# Side-chain swaps in an antibody against an archaeal RPB9-like zinc ribbon

The surface this antibody Fv covers has two parts: a cluster of cysteine-bearing loops and short strands with plenty of exposed backbone, and a helix rich in charged side chains. The target is an archaeal DNA-directed RNA polymerase II subunit RPB9-like zinc ribbon domain-containing protein.

Target sequence: MVTADLRYCPECGGVMVYDRNSKLYTCSSCGISMNMQQIIEYQEKLRSEKERVEREKRKKEEYLEWWLSSKK

Starting design: VH: DVQLVESGGGLVQPGGSRKLSCAASGFALSLYSMHWVRQAPEKGLEWVAYITRAGSIIYYADTVKGRFTISRDNPKNTLFLQMTSLRSEDTAMYYCARDGGDYDGPNTGLDVWGAGTTVTVSS VL: DIQLTQSPASLAVSLGQRVTISCRASESVTELGVSYLQWYQQKPGQPPKLLIYAGSNLHSGVPARFSGSGSGTDFSLNIHPVEEDDIAMYFCQQFFGGSSTFGGGTKLEIK

In silico complex, binder last:
């Protein structure tokens, strides 16, 4: 089986369909269109946001643990 | 624990309005596109609306287009459905659901659902 | 909108048997080998639960006795062996081309 070089939509995970004339990828599910640079930048932003959210969650968990031990 | 909790349902007269809320906990809503799905009593599922992570793309079912508005407040981790011009056929359990889609695979399923809130449109 | 027709509307089988539920779309929901068709299980009084996404991918935590197949317009959900916990409604759902629809549902009962 040959797996094409598929790109997935950073917005919804649908398959991006490439148009050679416009040089844009369009999501077959949600319809957003992006060029390759926009896809890469969106993926980077999303990865950074996931890391930020996980960091904030960990900080809240550590603060709560500290608070509960100090409020005894 | 990952959870969605809908609220704002109740009895409303035809032509009335109602705003539903969906509170997310255990995950950041900003990381996911979201859907509303409804189910009339003893009936099947009917998709209602979709909104992307930042709200840049929004879709509605033809049956609600022009009457319902989906929106999100990511800082408050809350999704909304504003309903207007309600009809008897809008009577249903309304669910909010998380779209599991991501850039590293074709995961387009609705992987987290709330328990729903009931809207009853009756004279 | 893409219409999804499920069959059968209901069925009853013995424990341990194989169940096949069909979902037919009015238009193809497959693009570049990726199918935008999901399967859900719903028990009375509960919200739906995702089983299969993108035609054939098993969602995390779902037993391997569930499987999905098909492409284009014809899809199937297979349950083998059927267990008592599988008594439920089953729905297919598509999200292709900017809109979503659900099939009419299939009720599974045990004889």
């Amino acid at each position: 089986m040959v797996t094409a070089d598929l790109r997935y939509c950073p917005e919804c995970g649908g398959v991006m369909v490439y148009d050679r004339n416009s040089k844009l990828y369009t999501c077959s599910s949600c319809g957003i269109s992006m060029n390759m640079q926009q896809i890469i930048e969106y993926q980077e932003k999303l990865r950074s946001e996931k890391e930020r959210v996980e960091r904030e969650k960990r900080k809240k968990e550590e603060y709560l643990e500290w608070w509960l031990s100090s409020k005894k | 624990d990952v959870q969605l909790v809908e609220s704002g349902g109740g009895l409303v007269q035809p032509g009335g309005s109602r705003k539903l809320s969906c509170a997310a906990s255990g995950f950041a809503l900003s990381l996911y596109s979201m859907h509303w799905v409804r189910q009339a009593p003893e009936k099947g599922l009917e998709w209602v609306a979709y909104i992307t992570r930042a709200g840049s793309i929004i879709y509605y079912a033809d049956t609600v287009k022009g009457r319902f508005t989906i929106s999100r407040d990511n800082p408050k981790n809350t999704l909304f459905l504003q309903m207007t011009s309600l009809r008897s056929e809008d009577t249903a359990m309304y669910y909010c659901a998380r779209d599991g889609g991501d850039y590293d695979g074709p995961n387009t399923g609705l992987d987290v659902w709330g328990a729903g809130t009931t809207v009853t449109v009756s004279s | 909108d893409i219409q999804l027709t499920q069959s059968p509307a209901s069925l009853a089988v013995s424990l341990g048997q194989r169940v096949t539920i069909s979902c037919r779309a009015s238009e193809s929901v497959t693009e570049l080998g990726v199918s935008y068709l999901q399967w859900y299980q719903q028990k009375p009084g509960q919200p739906p639960k995702l089983l299969i996404y993108a035609g054939s991918n098993l969602h995390s935590g779902v037993p391997a006795r569930f499987s999905g197949s098909g492409s284009g317009t014809d899809f199937s959900l297979n349950i083998h062996p059927v267990e008592e916990d599988d008594i439920a409604m089953y729905f297919c759902q598509q999200f292709f081309g900017g809109s979503s629809t659900f099939g009419g549902g299939t009720k599974l009962e045990i004889k």

All structures and binding effects here are computed predictions, and none has been measured. Numbering runs sequentially along each chain, without an antibody numbering scheme. Antibody residues are labelled heavy or light. Each variant is built on and compared with the template, meaning the best design so far.

## Serine in place of heavy Arg53

This CDR-H2 swap is predicted to diminish binding. Arginine hydrogen-bonds to the backbone of target Pro10 and Glu11 and lies against Leu46, linking loop and helix. Serine is probably too short to span them, although the variant's pose is too uncertain to confirm that. The starting design remains the template.

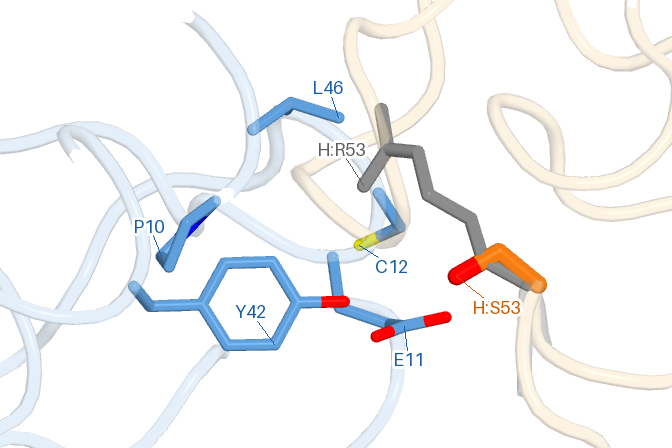
Serine (orange) in place of heavy Arg53 (gray), overlaid on the template's pose, with target Pro10, Glu11 and Leu46 in blue. The close-ups each come from a single predicted structure, whose polar contacts are dashed; some don't hold up in repeat predictions, and the text doesn't count them.

## Aspartate in place of heavy Tyr103, tyrosine in place of light Phe96

The pair ranks lower and is dropped. In the template, heavy Tyr103 of CDR-H3 rests on target Pro10, Gln43 and Leu46, while light Phe96 of CDR-L3 meets target Ser28. A short acid may suit that partly nonpolar patch poorly, but the variant cannot be placed reliably.

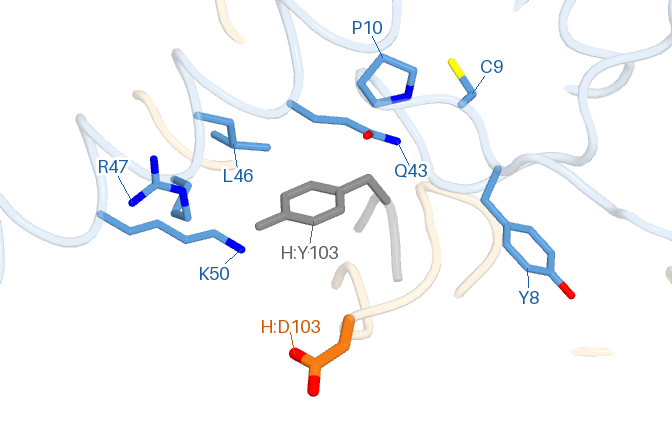
Aspartate in place of heavy Tyr103, overlaid on the template's pose near target Pro10, Gln43 and Leu46.

## Tyrosine in place of heavy Asp99, methionine in place of heavy Asn107

Together these CDR-H3 swaps are predicted to boost binding, and both enter the template. The old residues only graze target Cys12, as does the new tyrosine. Methionine settles against target Gly13 and makes a backbone-to-backbone hydrogen bond with it. Closer seating on this loop may explain the gain, though contacts also shift elsewhere and neither swap is tested alone.

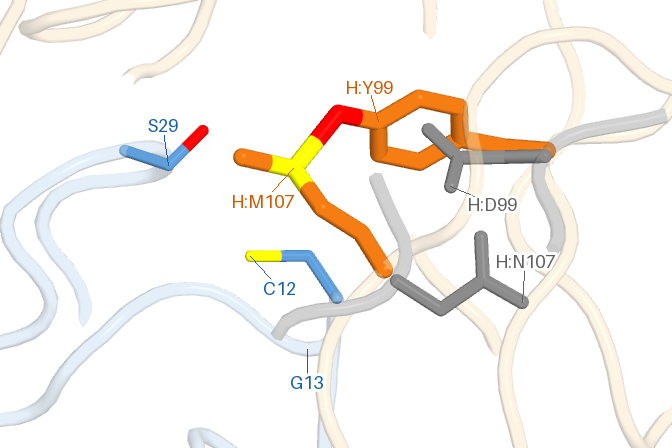
Tyrosine and methionine in place of heavy Asp99 and Asn107, with target Cys12, Gly13 and Ser29.

## Asparagine in place of heavy Ile57, tyrosine in place of light Phe96

This variant ranks higher and becomes the template. In CDR-H2, asparagine keeps isoleucine's contact with target Ile32 but leaves Cys30. The light-chain tyrosine firms up a marginal contact with target Ser28. Elsewhere, CDR-H1 gains packing on target Glu49 and Val53, while some hydrogen bonds to Pro10 and Glu11 disappear, so the benefit may involve a shift toward the helix.

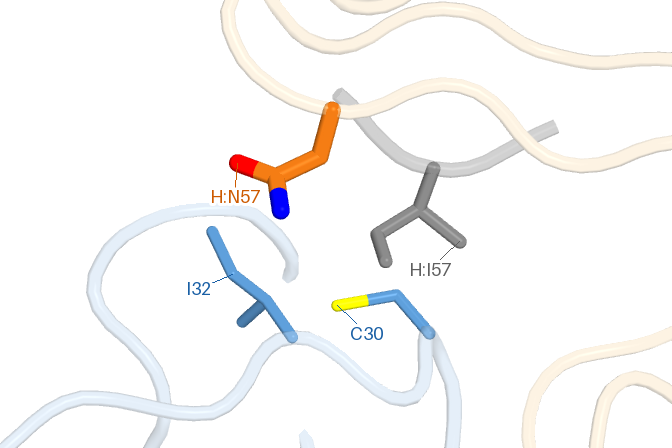
Asparagine in place of heavy Ile57, beside target Cys30 and Ile32.

## Aspartate in place of heavy Ala54

The swap is predicted to be beneficial and is carried forward. From CDR-H2, alanine hardly reaches target Tyr42 and Lys45. Aspartate lies against Lys45 and forms a salt bridge with it. Since nothing else is swapped, pairing with this helix charge is the likely reason for the gain.

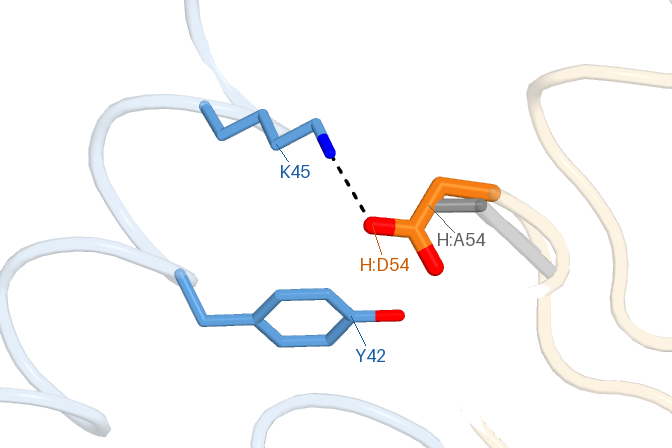
Aspartate in place of heavy Ala54, with target Tyr42 and Lys45.

## Isoleucine in place of both heavy Asn57 and heavy Tyr99

This combination ranks far lower, so the template stands. Heavy position 57 touches target Ile32 either way. In the current template, heavy Tyr99 contacts target Cys12 and hydrogen-bonds to its backbone, whereas isoleucine finds no lasting contact. Losing tyrosine's reach and hydroxyl plausibly accounts for part of the drop.

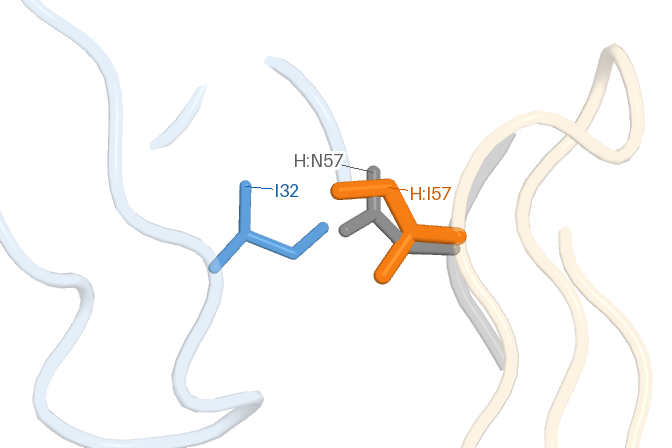
Isoleucine in place of heavy Asn57, next to target Ile32.

## Asparagine in place of heavy Ser33, tyrosine in place of heavy Gly105, threonine in place of light Phe95

These swaps are predicted to be deleterious and are discarded. In CDR-H1, asparagine hydrogen-bonds to target Glu11, which serine only brushes. The CDR-H3 glycine skims target Gly13, and its bulky replacement finds no stable partner. Threonine preserves the CDR-L3 backbone bond to target Ser29 but loses the ring's packing on Ser29 and Cys30, which may outweigh the added bond.

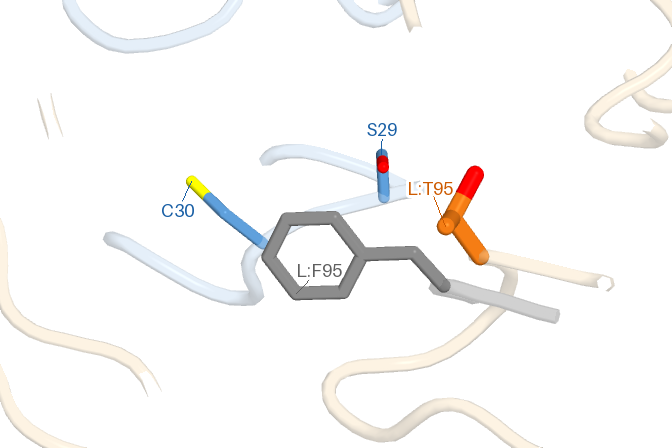
Threonine in place of light Phe95, with target Ser29 and Cys30.

## Arginine in place of light Leu32

This CDR-L1 swap is predicted to be neutral, and the template keeps leucine. Arginine trades leucine's contact with target Val15 for contacts with Leu6 and Val17. Its long aliphatic stem apparently serves about as well on this hydrophobic patch.

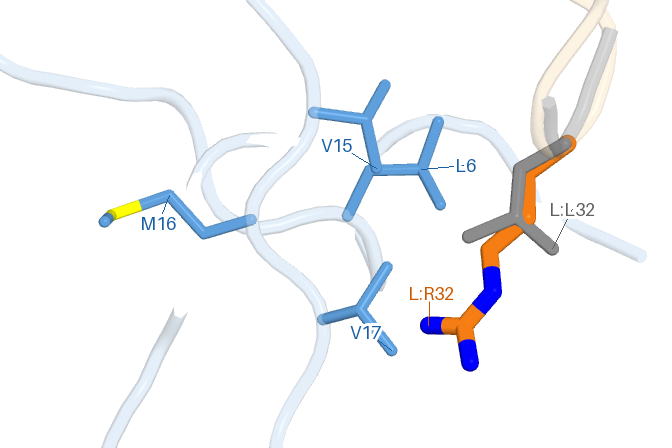
Arginine in place of light Leu32, near target Leu6, Val15 and Val17.

## Asparagine in place of heavy Ser30, threonine in place of heavy Ser33, isoleucine in place of heavy Asn57

The set is predicted to diminish binding sharply and is not kept. Heavy positions 30 and 57 retain their contacts with target Glu49 and Ile32, and threonine adds a hydrogen bond to target Glu11. The damage may be indirect: heavy Asp54 loses its salt bridge to target Lys45, and some packing on target Lys50 and Ser29 goes too.

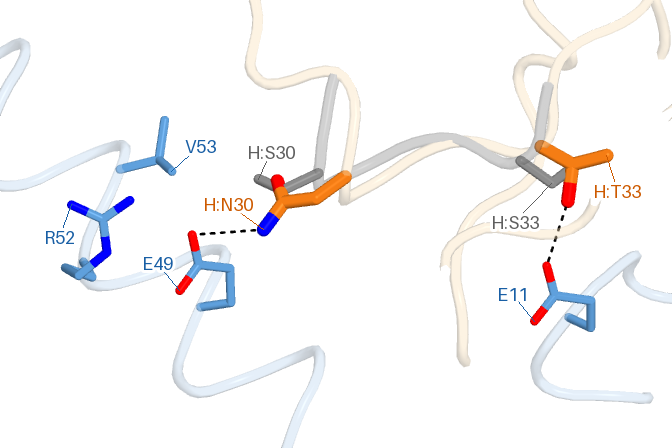
Asparagine and threonine in place of heavy Ser30 and Ser33, with target Glu11 and Glu49.

## Leucine in place of heavy Tyr103, isoleucine in place of light Val34

The variant ranks about level with the template, which stays. Leucine covers target Leu46, Arg47 and Lys50 as tyrosine does, suggesting that an aromatic ring is dispensable here. In CDR-L1, isoleucine loses valine's contact with target Val15, at no evident net cost to the pair.

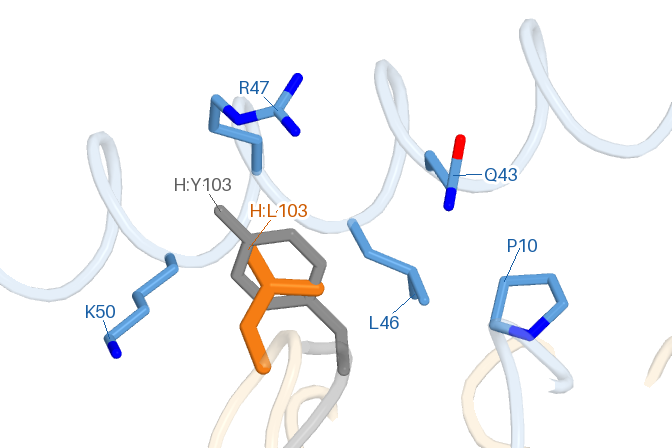
Leucine in place of heavy Tyr103, with target Leu46, Arg47 and Lys50.

## Valine in place of heavy Met107, aspartate in place of light Phe95

Predicted binding diminishes, and neither swap is retained. Valine touches target Gly13, as methionine does. Aspartate keeps the backbone bond to target Ser29 but lacks phenylalanine's packing on Ser29 and Cys30. This echoes the threonine variant and suggests that the ring matters, though both tests include other swaps.

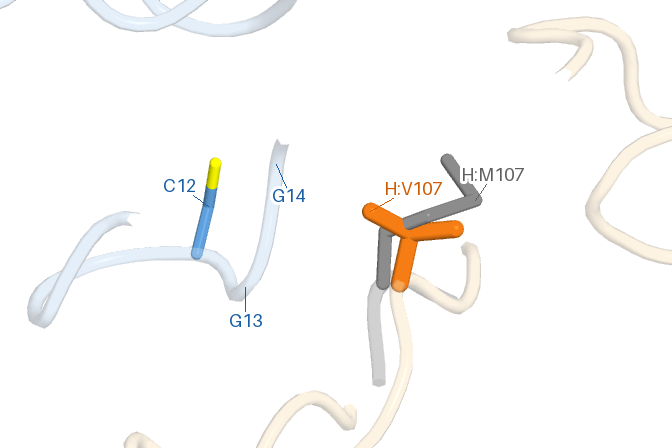
Valine in place of heavy Met107, beside target Cys12, Gly13 and Gly14.

## Phenylalanine in place of heavy Ser56, leucine in place of heavy Tyr99

This pair ranks lower and is set aside. Neither residue at heavy position 56 in CDR-H2 engages the target consistently. Leucine still touches target Cys12 but cannot supply tyrosine's hydrogen bond. Heavy Arg53 also loses its salt bridge to target Glu11, and heavy Asp54 comes close to that same acid, so repulsion may contribute.

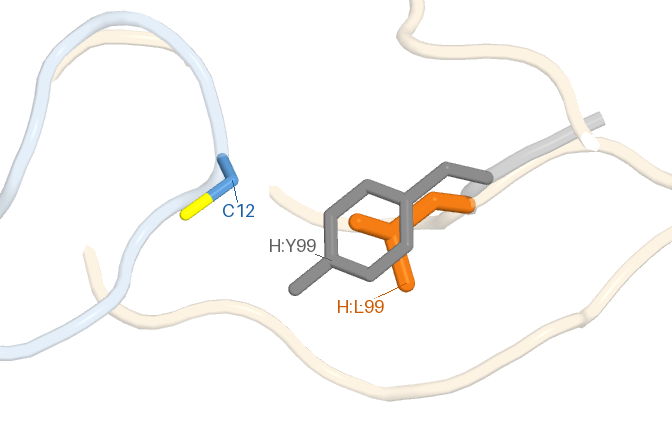
Leucine in place of heavy Tyr99, with target Cys12.

## Tyrosine in place of heavy Ser30, phenylalanine in place of heavy Tyr50

The predicted effect is strongly deleterious, leaving the template unchanged. Tyrosine keeps serine's hydrogen bond to target Glu49 and adds one to Arg52, while phenylalanine preserves the CDR-H2 contact with target Cys30. However, heavy Leu31 comes away from target Glu49 and Val53. The larger neighbour may displace it, though the contacts do not clearly explain so large a drop.

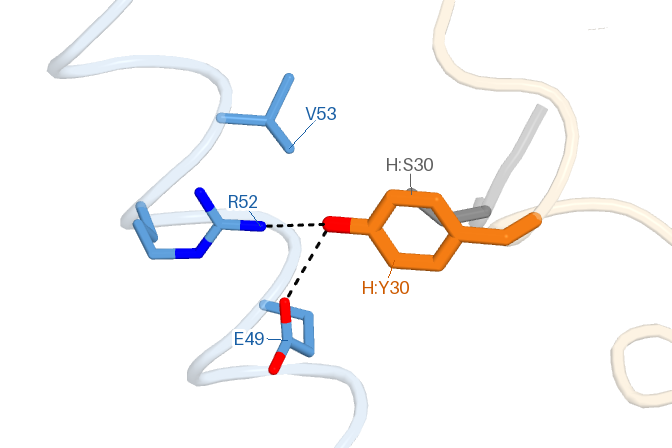
Tyrosine in place of heavy Ser30, near target Glu49, Arg52 and Val53.

## Tyrosine in place of heavy Ala28, lysine in place of heavy Arg53, threonine in place of light Gly98

This variant ranks far lower and is dropped. In CDR-H1, tyrosine extends alanine's contact with target Val53 to Lys57 and Lys60. Lysine retains arginine's hydrogen bonds to target Glu11 but not its salt bridge. Threonine touches target Gly31 and loses glycine's backbone bond to Ser29. Extra helix contact seemingly cannot offset these losses at the loops.

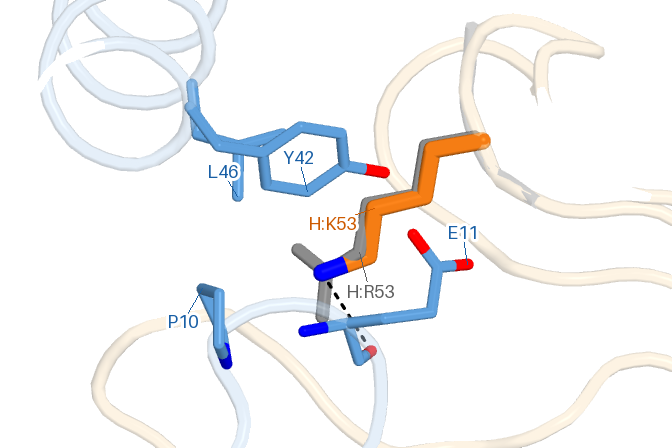
Lysine in place of heavy Arg53, with target Glu11 and Leu46.

## Leucine in place of heavy Ala28, methionine in place of light Gly97, serine in place of light Gly98

Binding is predicted to diminish greatly, so the template holds. Leucine adds target Glu49 to the existing Val53 contact, and both CDR-L3 replacements keep the glycines' backbone bonds to the target's Ser28–Ser29 stretch. Heavy Ser30, heavy Leu31 and light Phe95 each lose some packing. Glycine allows backbone shapes that strain other residues, a possible cost that contacts alone would not reveal.

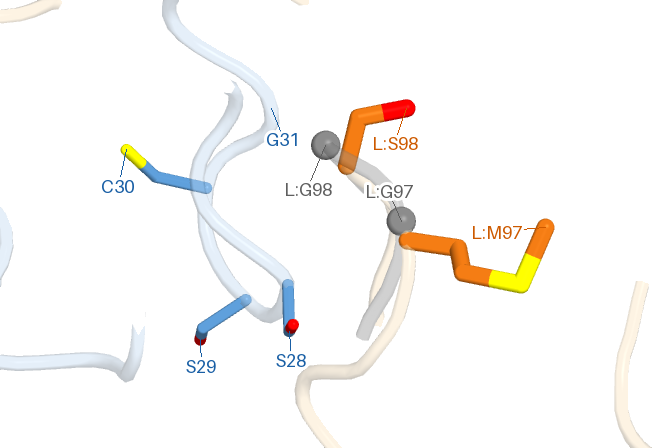
Methionine and serine in place of light Gly97 and Gly98, beside target Ser28 and Ser29.

## Methionine in place of heavy Ser33, histidine in place of heavy Tyr103, arginine in place of light Leu32

The combination is predicted to boost binding and becomes the template. Where serine scarcely meets target Glu11, methionine lies against both Glu11 and Cys30. Histidine keeps only target Lys50 among tyrosine's partners, and heavy Asp102 loses its salt bridge to that lysine. Arginine covers target Leu6 and Val17 as well as Val15. Arginine alone is predicted to be neutral, so methionine bridging the two loops is an attractive explanation, but it is not isolated.

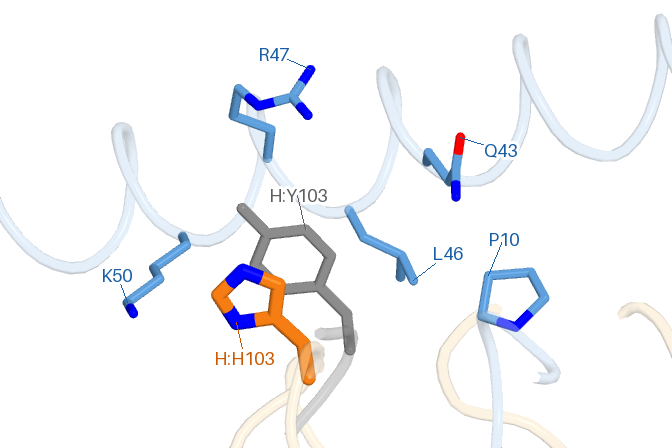
Histidine in place of heavy Tyr103, with target Leu46, Arg47 and Lys50.

## Arginine in place of both heavy Ser30 and heavy Asn57

The double swap ranks lower and is not adopted. Heavy Arg30 replaces serine's hydrogen bond to target Glu49 with a salt bridge, but sits near target Arg52. Heavy Arg57 keeps the contact with target Ile32 and adds a bond to the backbone of target Ser33. Repulsion between the arginines on antibody and helix, plus lost packing of heavy Asp54 on target Lys45, may outweigh these additions.

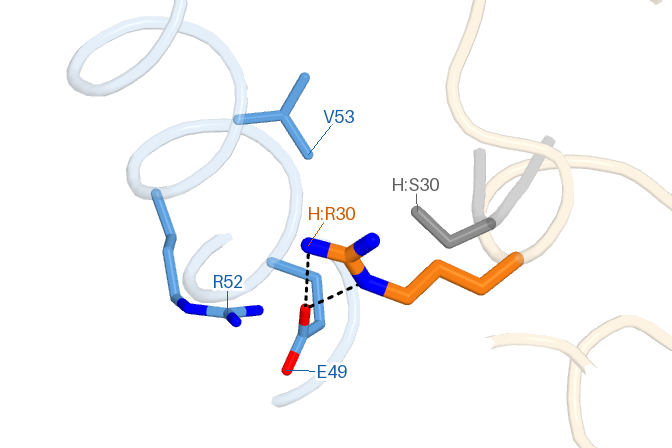
Arginine in place of heavy Ser30, near target Glu49 and Arg52.

## The best design and what the target favors

Best design: VH: DVQLVESGGGLVQPGGSRKLSCAASGFALSLYMMHWVRQAPEKGLEWVAYITRDGSNIYYADTVKGRFTISRDNPKNTLFLQMTSLRSEDTAMYYCARYGGDHDGPMTGLDVWGAGTTVTVSS VL: DIQLTQSPASLAVSLGQRVTISCRASESVTERGVSYLQWYQQKPGQPPKLLIYAGSNLHSGVPARFSGSGSGTDFSLNIHPVEEDDIAMYFCQQFYGGSSTFGGGTKLEIK

It carries heavy Met33, Asp54, Asn57, Tyr99, His103 and Met107, with light Arg32 and Tyr96. It ranks far higher than the start, and its interface is predicted with confidence.

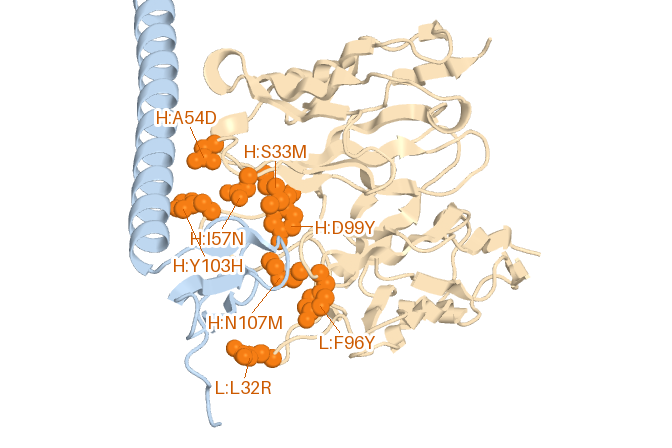
The final complex, with the target pale blue, the antibody pale orange and side chains that differ from the start as orange spheres.

At the loops, the predictions favor long side chains and hydrogen bonds to backbone. Heavy Arg53 links target Glu11 to Leu46, heavy Tyr99 bonds to target Cys12, and heavy Met33 and Met107 cover target Glu11, Cys30 and Gly13. Along target Ser28 to Cys30, they favor aromatic rings at light 95 and 96, followed by glycines at light 97 and 98.

At the helix, they favor an acid at heavy 54 facing target Lys45, and a small polar residue at heavy 30 beside the packing of heavy Leu31. Asparagine is the preferred choice at heavy 57, although its contacts do not show why. Light 32 accepts leucine or arginine, and heavy 103 tolerates tyrosine, leucine or histidine.

The predictions argue against shortening heavy Arg53, putting aliphatic residues at heavy 99 or an acid at heavy 103, adding bulk or positive charge at heavy 30, and replacing light Phe95 or the CDR-L3 glycines. The preferences for heavy Arg53 and Asp54 rest on single swaps, while most others are inferred from combinations.